# Fitting a nanobody to an IS200-like transposase domain

The target is a transposase IS200-like domain-containing protein from Lentisphaerota, and the sequence used may be just one domain of it.

Target sequence: MYNYRKMTQEQKKDVVRTRKINRLPLHQPFHHMDGITKTYLITSANYEHNHIMANESRRNEFQEKIFSLCKKTSTEIHCWCILSNHYHLLIKTELQQFSNSLSKLHWGTSFQWNKEDSTPGRKVWHSFSDRVIRNESHFWATVNYINSNPVKHGYVKKADQWSCSSIHDYLVNFGREKLIEIWNNHPLDDYGKGWDW

The binder is a nanobody (VHH) of 121 residues.

Starting sequence: QLQLVESGGGLVQPGGSLRLSCAASGFDFSDYNMAWVRQPHGKGLEYIATINYGGSNKWYSDSVKGRFTISRDNAKNTLYLQMNSLKPEDTAMYYCARLAGGKGIPTDRYKGQGTQVTVSS

A model of the two together, with the target as the first chain:
């Protein structure tokens, strides 16, 4: 998705790549394939933004699958949030290996959830997007974006009320005072505007 | 191999107290941040208290702040929750959880099987 025209100038330097892991997209931007480990924001949505993960137990199971995938691919996961129809991950990984494994996870959850819901042949996922994180300020703005996402979408009044979120790790690691400082020093402004799910 | 075993739940009257324990094994307990999470019957999970790997930082949800105290004993690989002034709305399954963060690089989360707390007159 290419909905970040109002991002900061630094954020606009990052080329967003959209890919369909099981087939190439019709207009594919370049992505880096040299095996280098970088930090990425990963975003994926259920097909047509349907709320296929509305059930909390399903979100919890999917969270566990994401952590297992990160362990399998030697991926560092720094921040995450799983909502009823999309998710965000902030990860440090080799992207090609991670992308291949994520495609298999999406296929597996599509098979499982279609069986559970009696919806054979339903398309469950859009392609995912990846955005390279360029610097420390971009990193922390992304953390703020991900951890605040359940409030932004109106699921909860306070971020700590959403269970499938990294906010709980950040609260205990940094404390409330430090998190407020991080929020103030890395404001969202129009970060992620037009590409919210 | 990796295990979190909760205990100390039971039936208690409103205004009463309980102390929950969580025995950890199969990992280096002192490297991980820990949490207590509860689930009322038919409702979603609620993070109610967290504590960092060293025990110096704690967080409480508004629903339990001032009534519950999280603590840990790293020599005994045990997490605790002291619950005072219990209310009927505290009735839930209580889970010990290992968080992703801690001393090192974030890893997976893990949740135990839970212990039931029932607050009823």
């Amino acid at each position: 998705m290419y909905n970040y025209r109002k991002m900061t100038q630094e954020q606009k330097k990052d080329v967003v790549r959209t890919r369909k892991i099981n087939r190439l997209p019709l207009h594919q931007p370049f992505h880096h394939m040299d095996g280098i480990t970088k930090t990425y924001l990963i975003t994926s949505a259920n097909y047509e933004h349907n709320h296929i993960m509305a059930n909390e137990s399903r979100r919890n199971e999917f969270q566990e699958k994401i952590f297992s995938l990160c362990k399998k691919t030697s991926t560092e996961i720094h921040c995450w949030c799983i909502l009823s129809n999309h998710y965000h991950l902030l990860i440090k990984t080799e992207l090609q290996q991670f992308s291949n494994s994520l495609s298999k996870l999406h296929w597996g959850t599509s098979f499982q959830w279609n069986k559970e819901d009696s919806t054979p042949g339903r398309k469950v996922w859009h392609s995912f997007s990846d955005r390279v994180i360029r610097n420390e300020s971009h990193f922390w703005a992304t953390v703020n974006y991900i951890n605040s996402n359940p409030v932004k979408h109106g699921y909860v009044k306070k971020a700590d009320q959403w269970s499938c979120s990294s906010i709980h790790d950040y609260l205990v690691n940094f404390g409330r005072e430090k998190l407020i400082e991080i929020w103030n020093n890395h404001p969202l402004d129009d970060y992620g505007k037009g590409w919210d799910w | 191999q990796l295990q979190l075993v909760e205990s100390g739940g039971g039936l208690v009257q409103p205004g009463g107290s309980l102390r929950l324990s969580c025995a950890a094994s199969g990992f280096d307990f002192s490297d991980y941040n820990m949490a207590w999470v509860r689930q009322p019957h038919g409702k979603g999970l609620e993070y109610i208290a967290t504590i960092n790997y060293g025990g110096s930082n704690k967080w409480y949800s508004d629903s339990v702040k001032g009534r519950f105290t999280i603590s840990r004993d790293n020599a005994k690989n045990t997490l605790y929750l002291q619950m005072n002034s219990l209310k009927p709305e505290d009735t839930a399954m209580y889970y010990c959880a290992r968080l992703a963060g801690g001393k090192g690089i974030p890893t997976d989360r893990y949740k135990g099987q839970g212990t039931q707390v029932t607050v009823s007159s």

Residues are numbered sequentially along each chain, with no antibody scheme. The site on the target includes helical residues E56, F67 and H168 to F174, strand residues E76 to H78 and W80, and loop residues such as K158.

All structures and outcomes here come from computation, and none has been measured. Each variant makes one replacement in the template, meaning the best design so far.

## R109G

Binder R109, late in the CDR3 loop, rests against target W80 and forms a salt bridge with D169. Would dropping R109G from the panel mean missing a better binder?

Result: No, predicted binding declines. The binder shifts, and G109 only grazes target E64 and F67. Glycine has no side chain, so the lost packing and charge pairing are the likely cost. The template keeps R109.

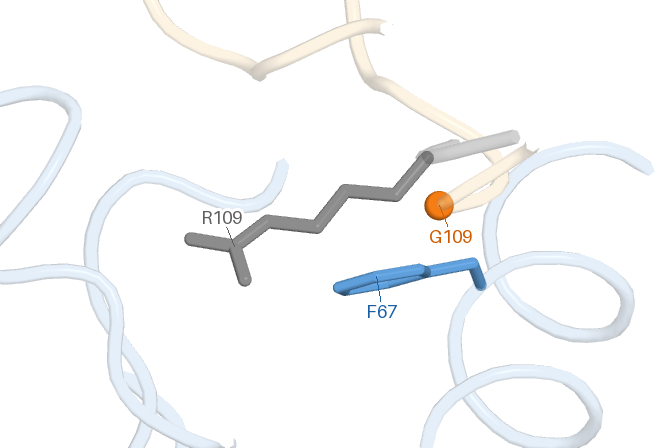
R109G near target F67, with the old binder laid onto the new pose, the old side chain in gray, the new residue in orange and the target in blue. In every panel, a dashed line is a polar contact in that particular model; the discussion ignores those that don't recur across predictions.

## T50R

Binder T50, at the base of CDR2, lies against target V172. How does T50R affect binding?

Result: Very unfavourably, in the prediction. No reliable binding arrangement emerges. A long, charged arginine probably cannot fit where the compact threonine sits, and T50 stays.

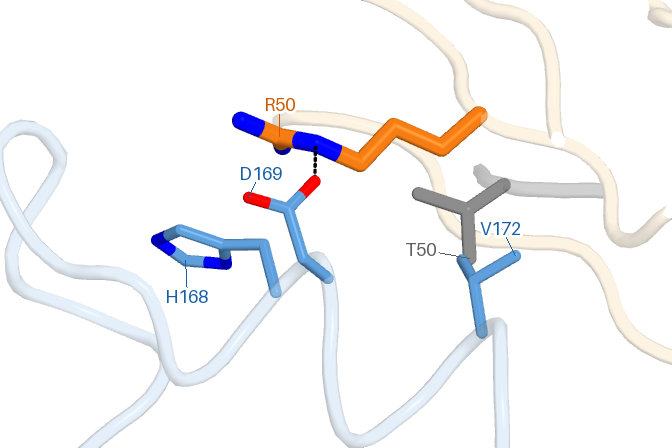
T50R with target H168, D169 and V172.

## L99K

Binder L99, near the start of CDR3, lightly touches target H168, D169 and V172. Is binding diminished in the L99K variant?

Result: Yes, predicted binding is greatly diminished, and the binder cannot be placed with confidence. Lysine could in principle pair with D169, but partly burying its charge may cost more than that returns. L99 is retained.

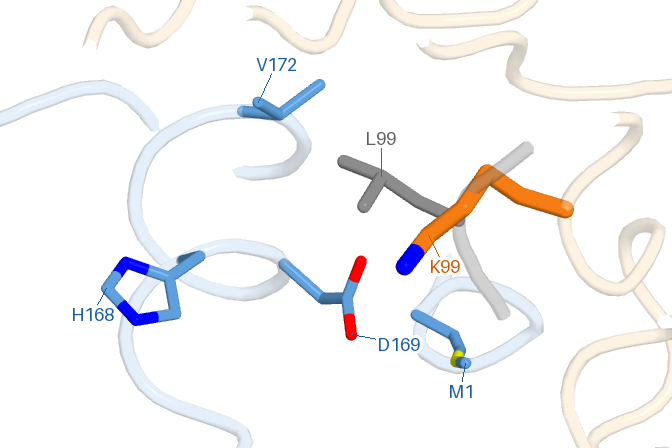
L99K with target M1, H168, D169 and V172.

## A100L

In CDR3, binder A100 nestles against target F67 and W80 and makes a backbone hydrogen bond to D169. Is A100L harmful or helpful?

Result: Harmful, according to the prediction. The binder shifts, and L100 keeps the backbone bond but lies against D169 instead of the aromatic rings. Leucine seems too large for the space beside them, so the template keeps alanine.

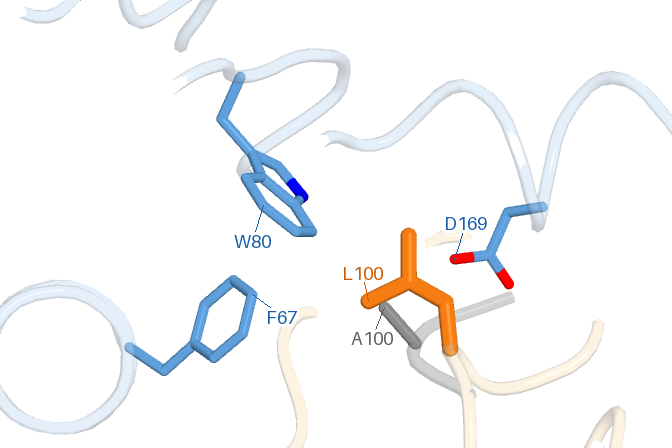
A100L with target F67, W80 and D169.

## N57L

Binder N57, in CDR2, brushes target V172 and N173. Is N57L likely to make the binder stickier?

Result: No, it is predicted to be less sticky. L57 also reaches target F174 and G175, but all its contacts are faint. It may give up a polar group without burying enough surface to compensate. N57 stays.

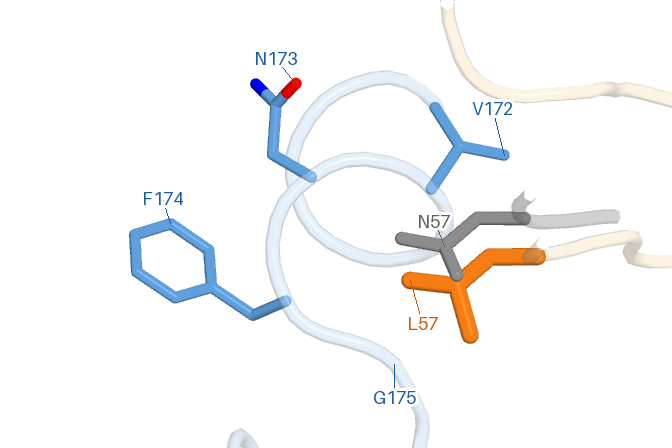
N57L with target V172, N173, F174 and G175.

## T50S

Serine removes a methyl group from binder T50, which sits against target V172. Does T50S strengthen, weaken or preserve binding?

Result: It strengthens binding, by the computed estimate. S50 still meets V172, and the binder shifts. The smaller side chain may let the surrounding surfaces settle together more comfortably. T50S enters the template.

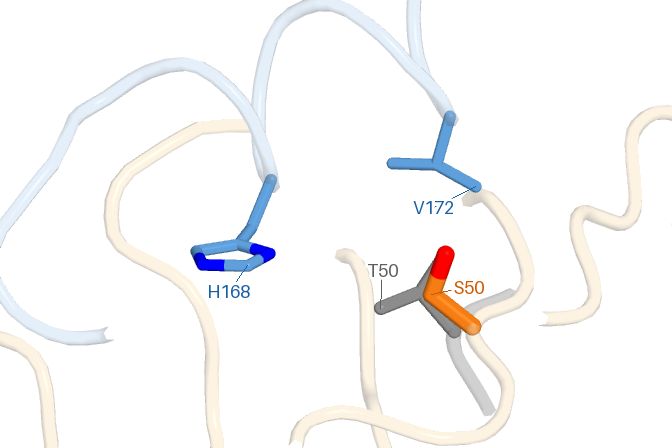
T50S with target H168 and V172.

## T107S

Binder T107, in CDR3, makes only glancing contact with target F67. Would leaving out T107S mean overlooking a better binder?

Result: No, modelled binding declines. S107 skims target F67 and K71, and these slight contacts do not explain the loss. The template keeps T107.

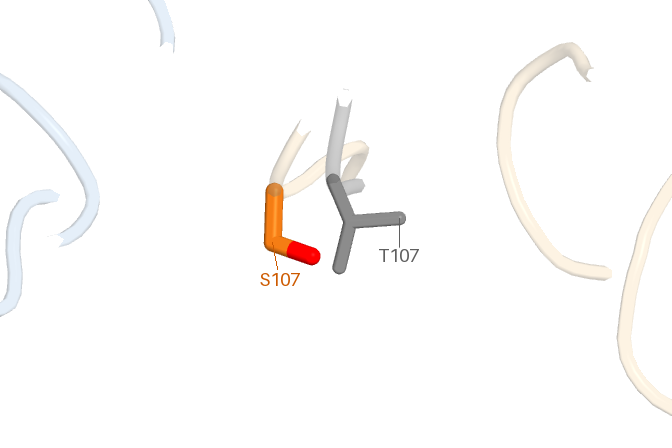
T107S, with no target residue close enough to be drawn.

## L99N

Binder L99 lies just within reach of target H168, D169 and V172. What is the effect of L99N, which brings in a polar side chain of similar size?

Result: Strongly unfavourable, with predicted binding much reduced and no dependable placement of the binder. Together with L99K, this suggests that leucine's nonpolar character matters even where its target contacts are light. L99 remains.

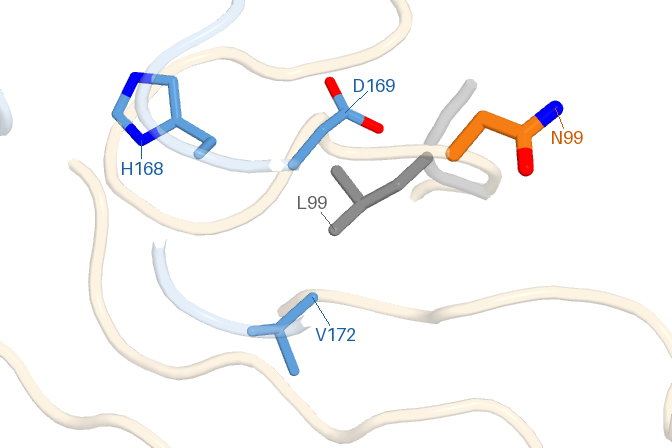
L99N laid onto the earlier design's pose, with target H168, D169 and V172.

## N33E

Binder N33, in CDR1, rests on target V172 and hydrogen-bonds to N173. Does N33E diminish binding?

Result: Yes, severely, as modelled. The binder adopts a different pose, in which E33 forms a salt bridge with target K178. A longer, negative side chain may be unwelcome near acidic target D169, and a new salt bridge elsewhere need not mean a better complex. N33 stays.

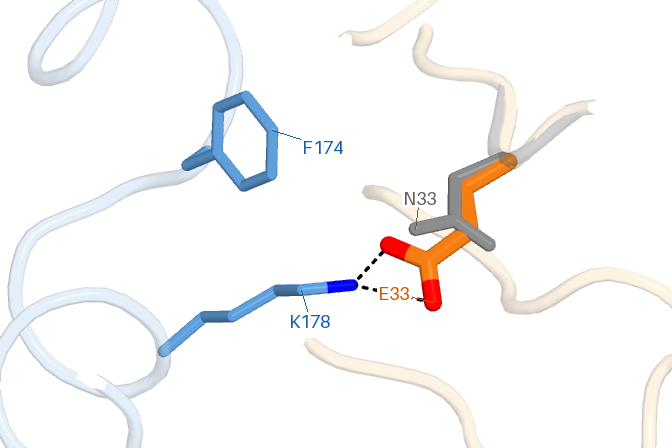
N33E with target F174 and K178, the old binder laid onto the new pose.

## R109G with T50S

The template now carries S50, and binder R109 still lies against target W80 and pairs with D169. Is R109G harmful or helpful in this setting?

Result: Very harmful, the prediction suggests. This time no credible complex forms. The loss on both templates supports the idea that arginine anchors CDR3 through packing and charge, and R109 is kept.

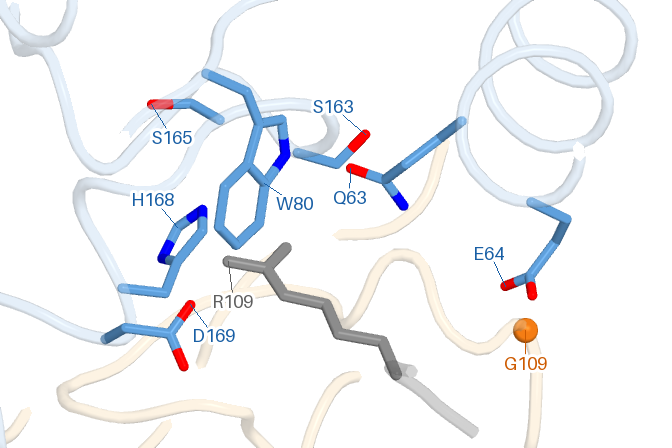
R109G laid onto the earlier design's pose, with target residues including W80, S165, H168 and D169.

## I105Q

In the current template, binder I105 in CDR3 only brushes target E76. Is I105Q likely to make the binder stickier?

Result: Yes, it is expected to be stickier. The binder shifts, although Q105 holds no consistent contact with the target, so direct contacts do not explain the gain. A polar residue may simply suit an exposed spot better. I105Q joins T50S in the template.

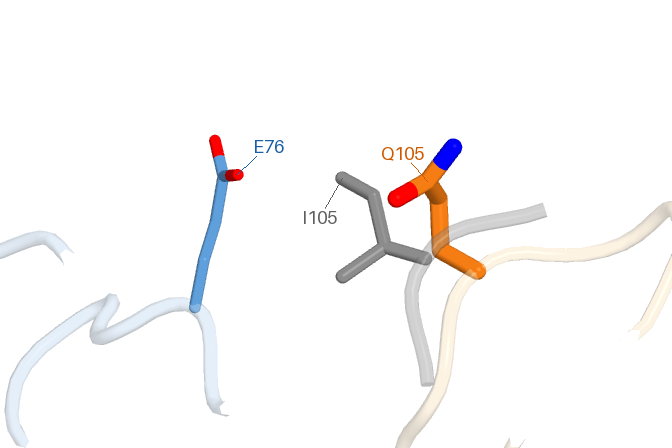
I105Q with target E76.

## D108Y

Binder D108, in CDR3, has marginal contact with target F67. What is the best estimate for D108Y: stronger, weaker or unchanged binding?

Result: Weaker, by the computed estimate. Y108 still only grazes F67, though binder Q105 now settles against target E76. The tyrosine apparently finds no useful aromatic stacking to repay the loss of aspartate. D108 stays.

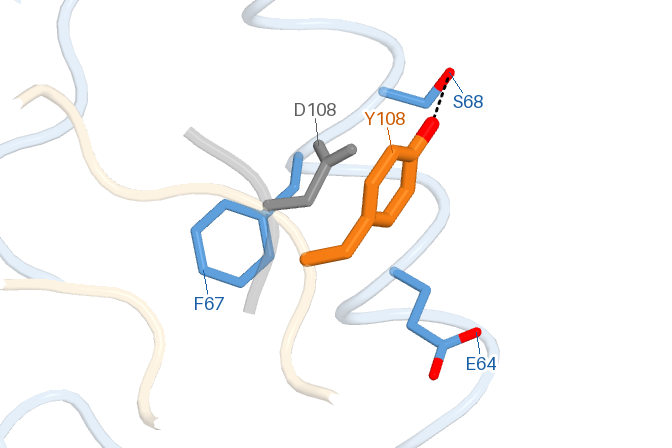
D108Y with target E64, F67 and S68.

## L99N with T50S and I105Q

With S50 and Q105 in place, binder L99 sits against target D169. Would discarding L99N here mean losing a better binder?

Result: No, predicted binding falls sharply. N99 lies against D169 and hydrogen-bonds to it, and binder W59 gains a hydrogen bond to target D160. However, the backbone bond from binder G101 to D169 disappears. The polar side chain may be competing with the loop's own hold on D169. The template keeps L99.

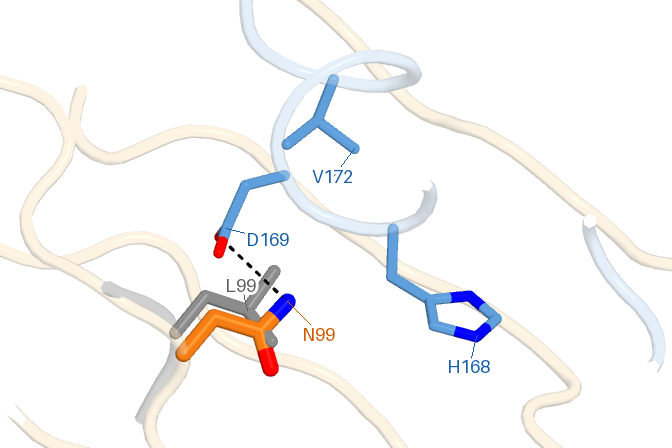
L99N with target H168, D169 and V172.

## P106F

Binder P106, in CDR3, just reaches target I77. How is the effect of P106F best characterised?

Result: Favourable, as predicted binding improves. F106 fits against target I77, H78, W80, D169 and Y170. Elsewhere, binder N57 closes onto target V172, and Q105 contacts and hydrogen-bonds to target E76. The phenyl ring probably fills a largely aromatic patch that proline leaves uncovered. P106F is added to the template.

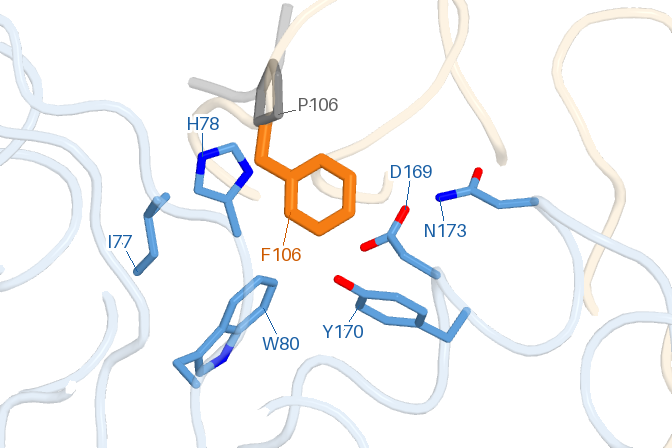
P106F with target I77, H78, W80, D169, Y170 and N173.

## N33G

Binder N33 now hydrogen-bonds to target D169 and N173 while resting on V172. Is binding reduced in the N33G variant?

Result: Yes, predicted binding is much reduced, and no trustworthy pose is found. Glycine removes the amide that makes those bonds. Since glutamate also fares badly, the position seems to need a compact side chain that can donate hydrogen bonds. N33 is retained.

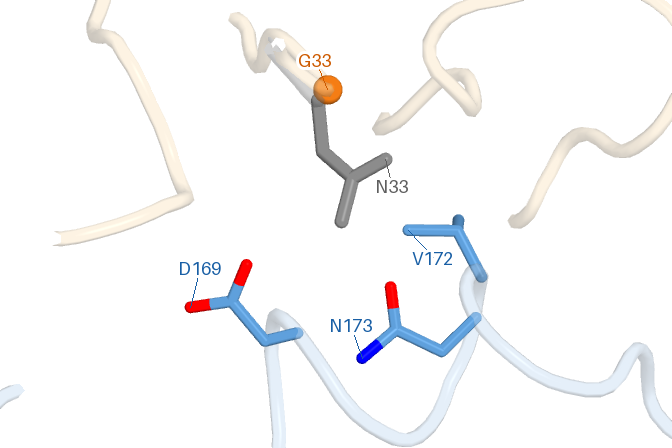
N33G laid onto the earlier design's pose, with target D169, V172 and N173.

## L99R

Binder L99 now presses against target H168 and D169. Does L99R help or harm?

Result: It harms modelled binding greatly. R99 contacts D169 and forms a salt bridge with it, but the binder shifts. Binder A100 loses its packing with target F67 and W80, and binder G101 loses its backbone bond to D169. As with asparagine, a direct bond from this position appears to come at the expense of the neighbouring loop. L99 stays.

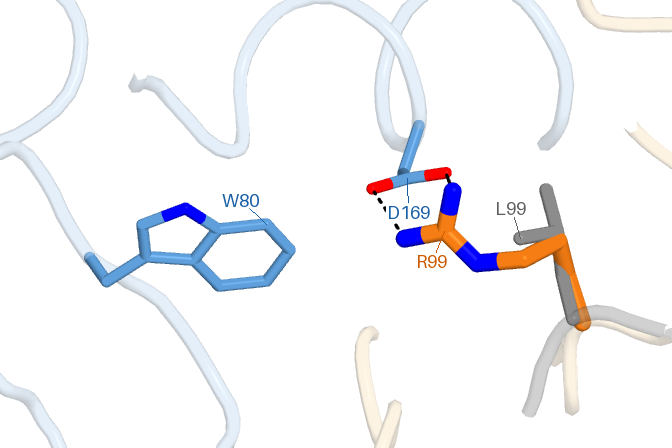
L99R with target W80 and D169, the old binder laid onto the new pose.

## S50K

Binder S50 now touches target H168 and V172 only lightly. Is S50K likely to make the binder stickier?

Result: No, it is predicted to be far less sticky, with no convincing bound arrangement. Lysine echoes arginine at this position, which suggests too little room for a long, charged side chain. The template keeps S50.

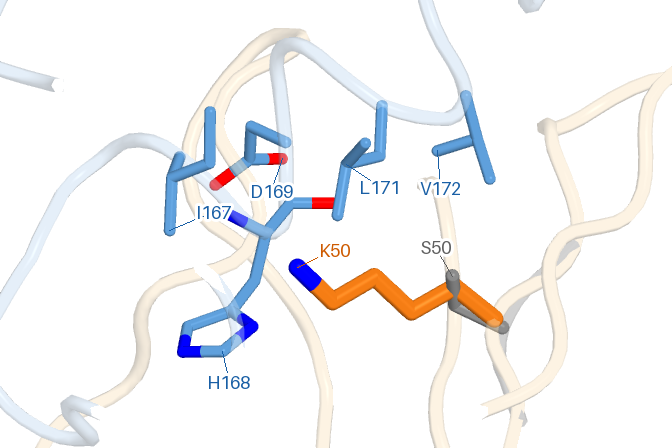
S50K laid onto the earlier design's pose, with target I167, H168, D169, L171 and V172.

## The design with T50S, I105Q and P106F

The best design overall carries T50S, I105Q and P106F. It is predicted to bind far better than the starting nanobody, and its interface is modelled with confidence.

Final sequence: QLQLVESGGGLVQPGGSLRLSCAASGFDFSDYNMAWVRQPHGKGLEYIASINYGGSNKWYSDSVKGRFTISRDNAKNTLYLQMNSLKPEDTAMYYCARLAGGKGQFTDRYKGQGTQVTVSS

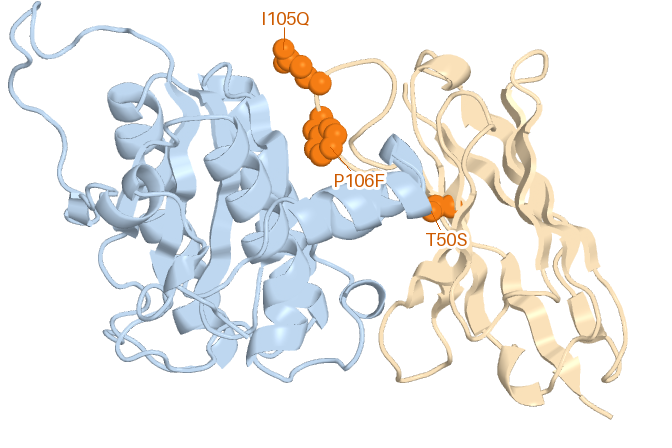
The whole final complex, with the target in pale blue, the binder in pale orange and the side chains from T50S, I105Q and P106F as orange spheres.

## What does this target want from a binder?

The predictions favor a binder that surrounds target D169 with well-placed partners: a salt bridge from R109, a hydrogen bond from the N33 amide, and backbone bonds from A100 and G101. Binder N33 also bonds to target N173, and R109 to the backbone of target S165.

Around target W80, they favor nonpolar packing matched to the available space. That means an aromatic ring at binder position 106, reaching target I77, H78 and Y170, and a small alanine at 100, beside target F67. They also prefer leucine at binder position 99, a small serine at 50 and a polar glutamine at 105, next to target E76.

The rest of the modelled interface sets binder N52 and N57 against target V172, L45 against E56, Y47 against S163 and H168, and W59 against D160 and L171, while binder D62 pairs with target K158. Of these binder positions, only 57 is varied here.

The predictions weigh most heavily against long, positive side chains at binder position 50, polar or charged ones at 99, glycine or glutamate at 33, and removal of the R109 side chain. They also disfavor leucine at 57 or 100, serine at 107 and tyrosine at 108. A new hydrogen bond or salt bridge appears to be a poor trade when it displaces the existing contacts around target D169 and W80.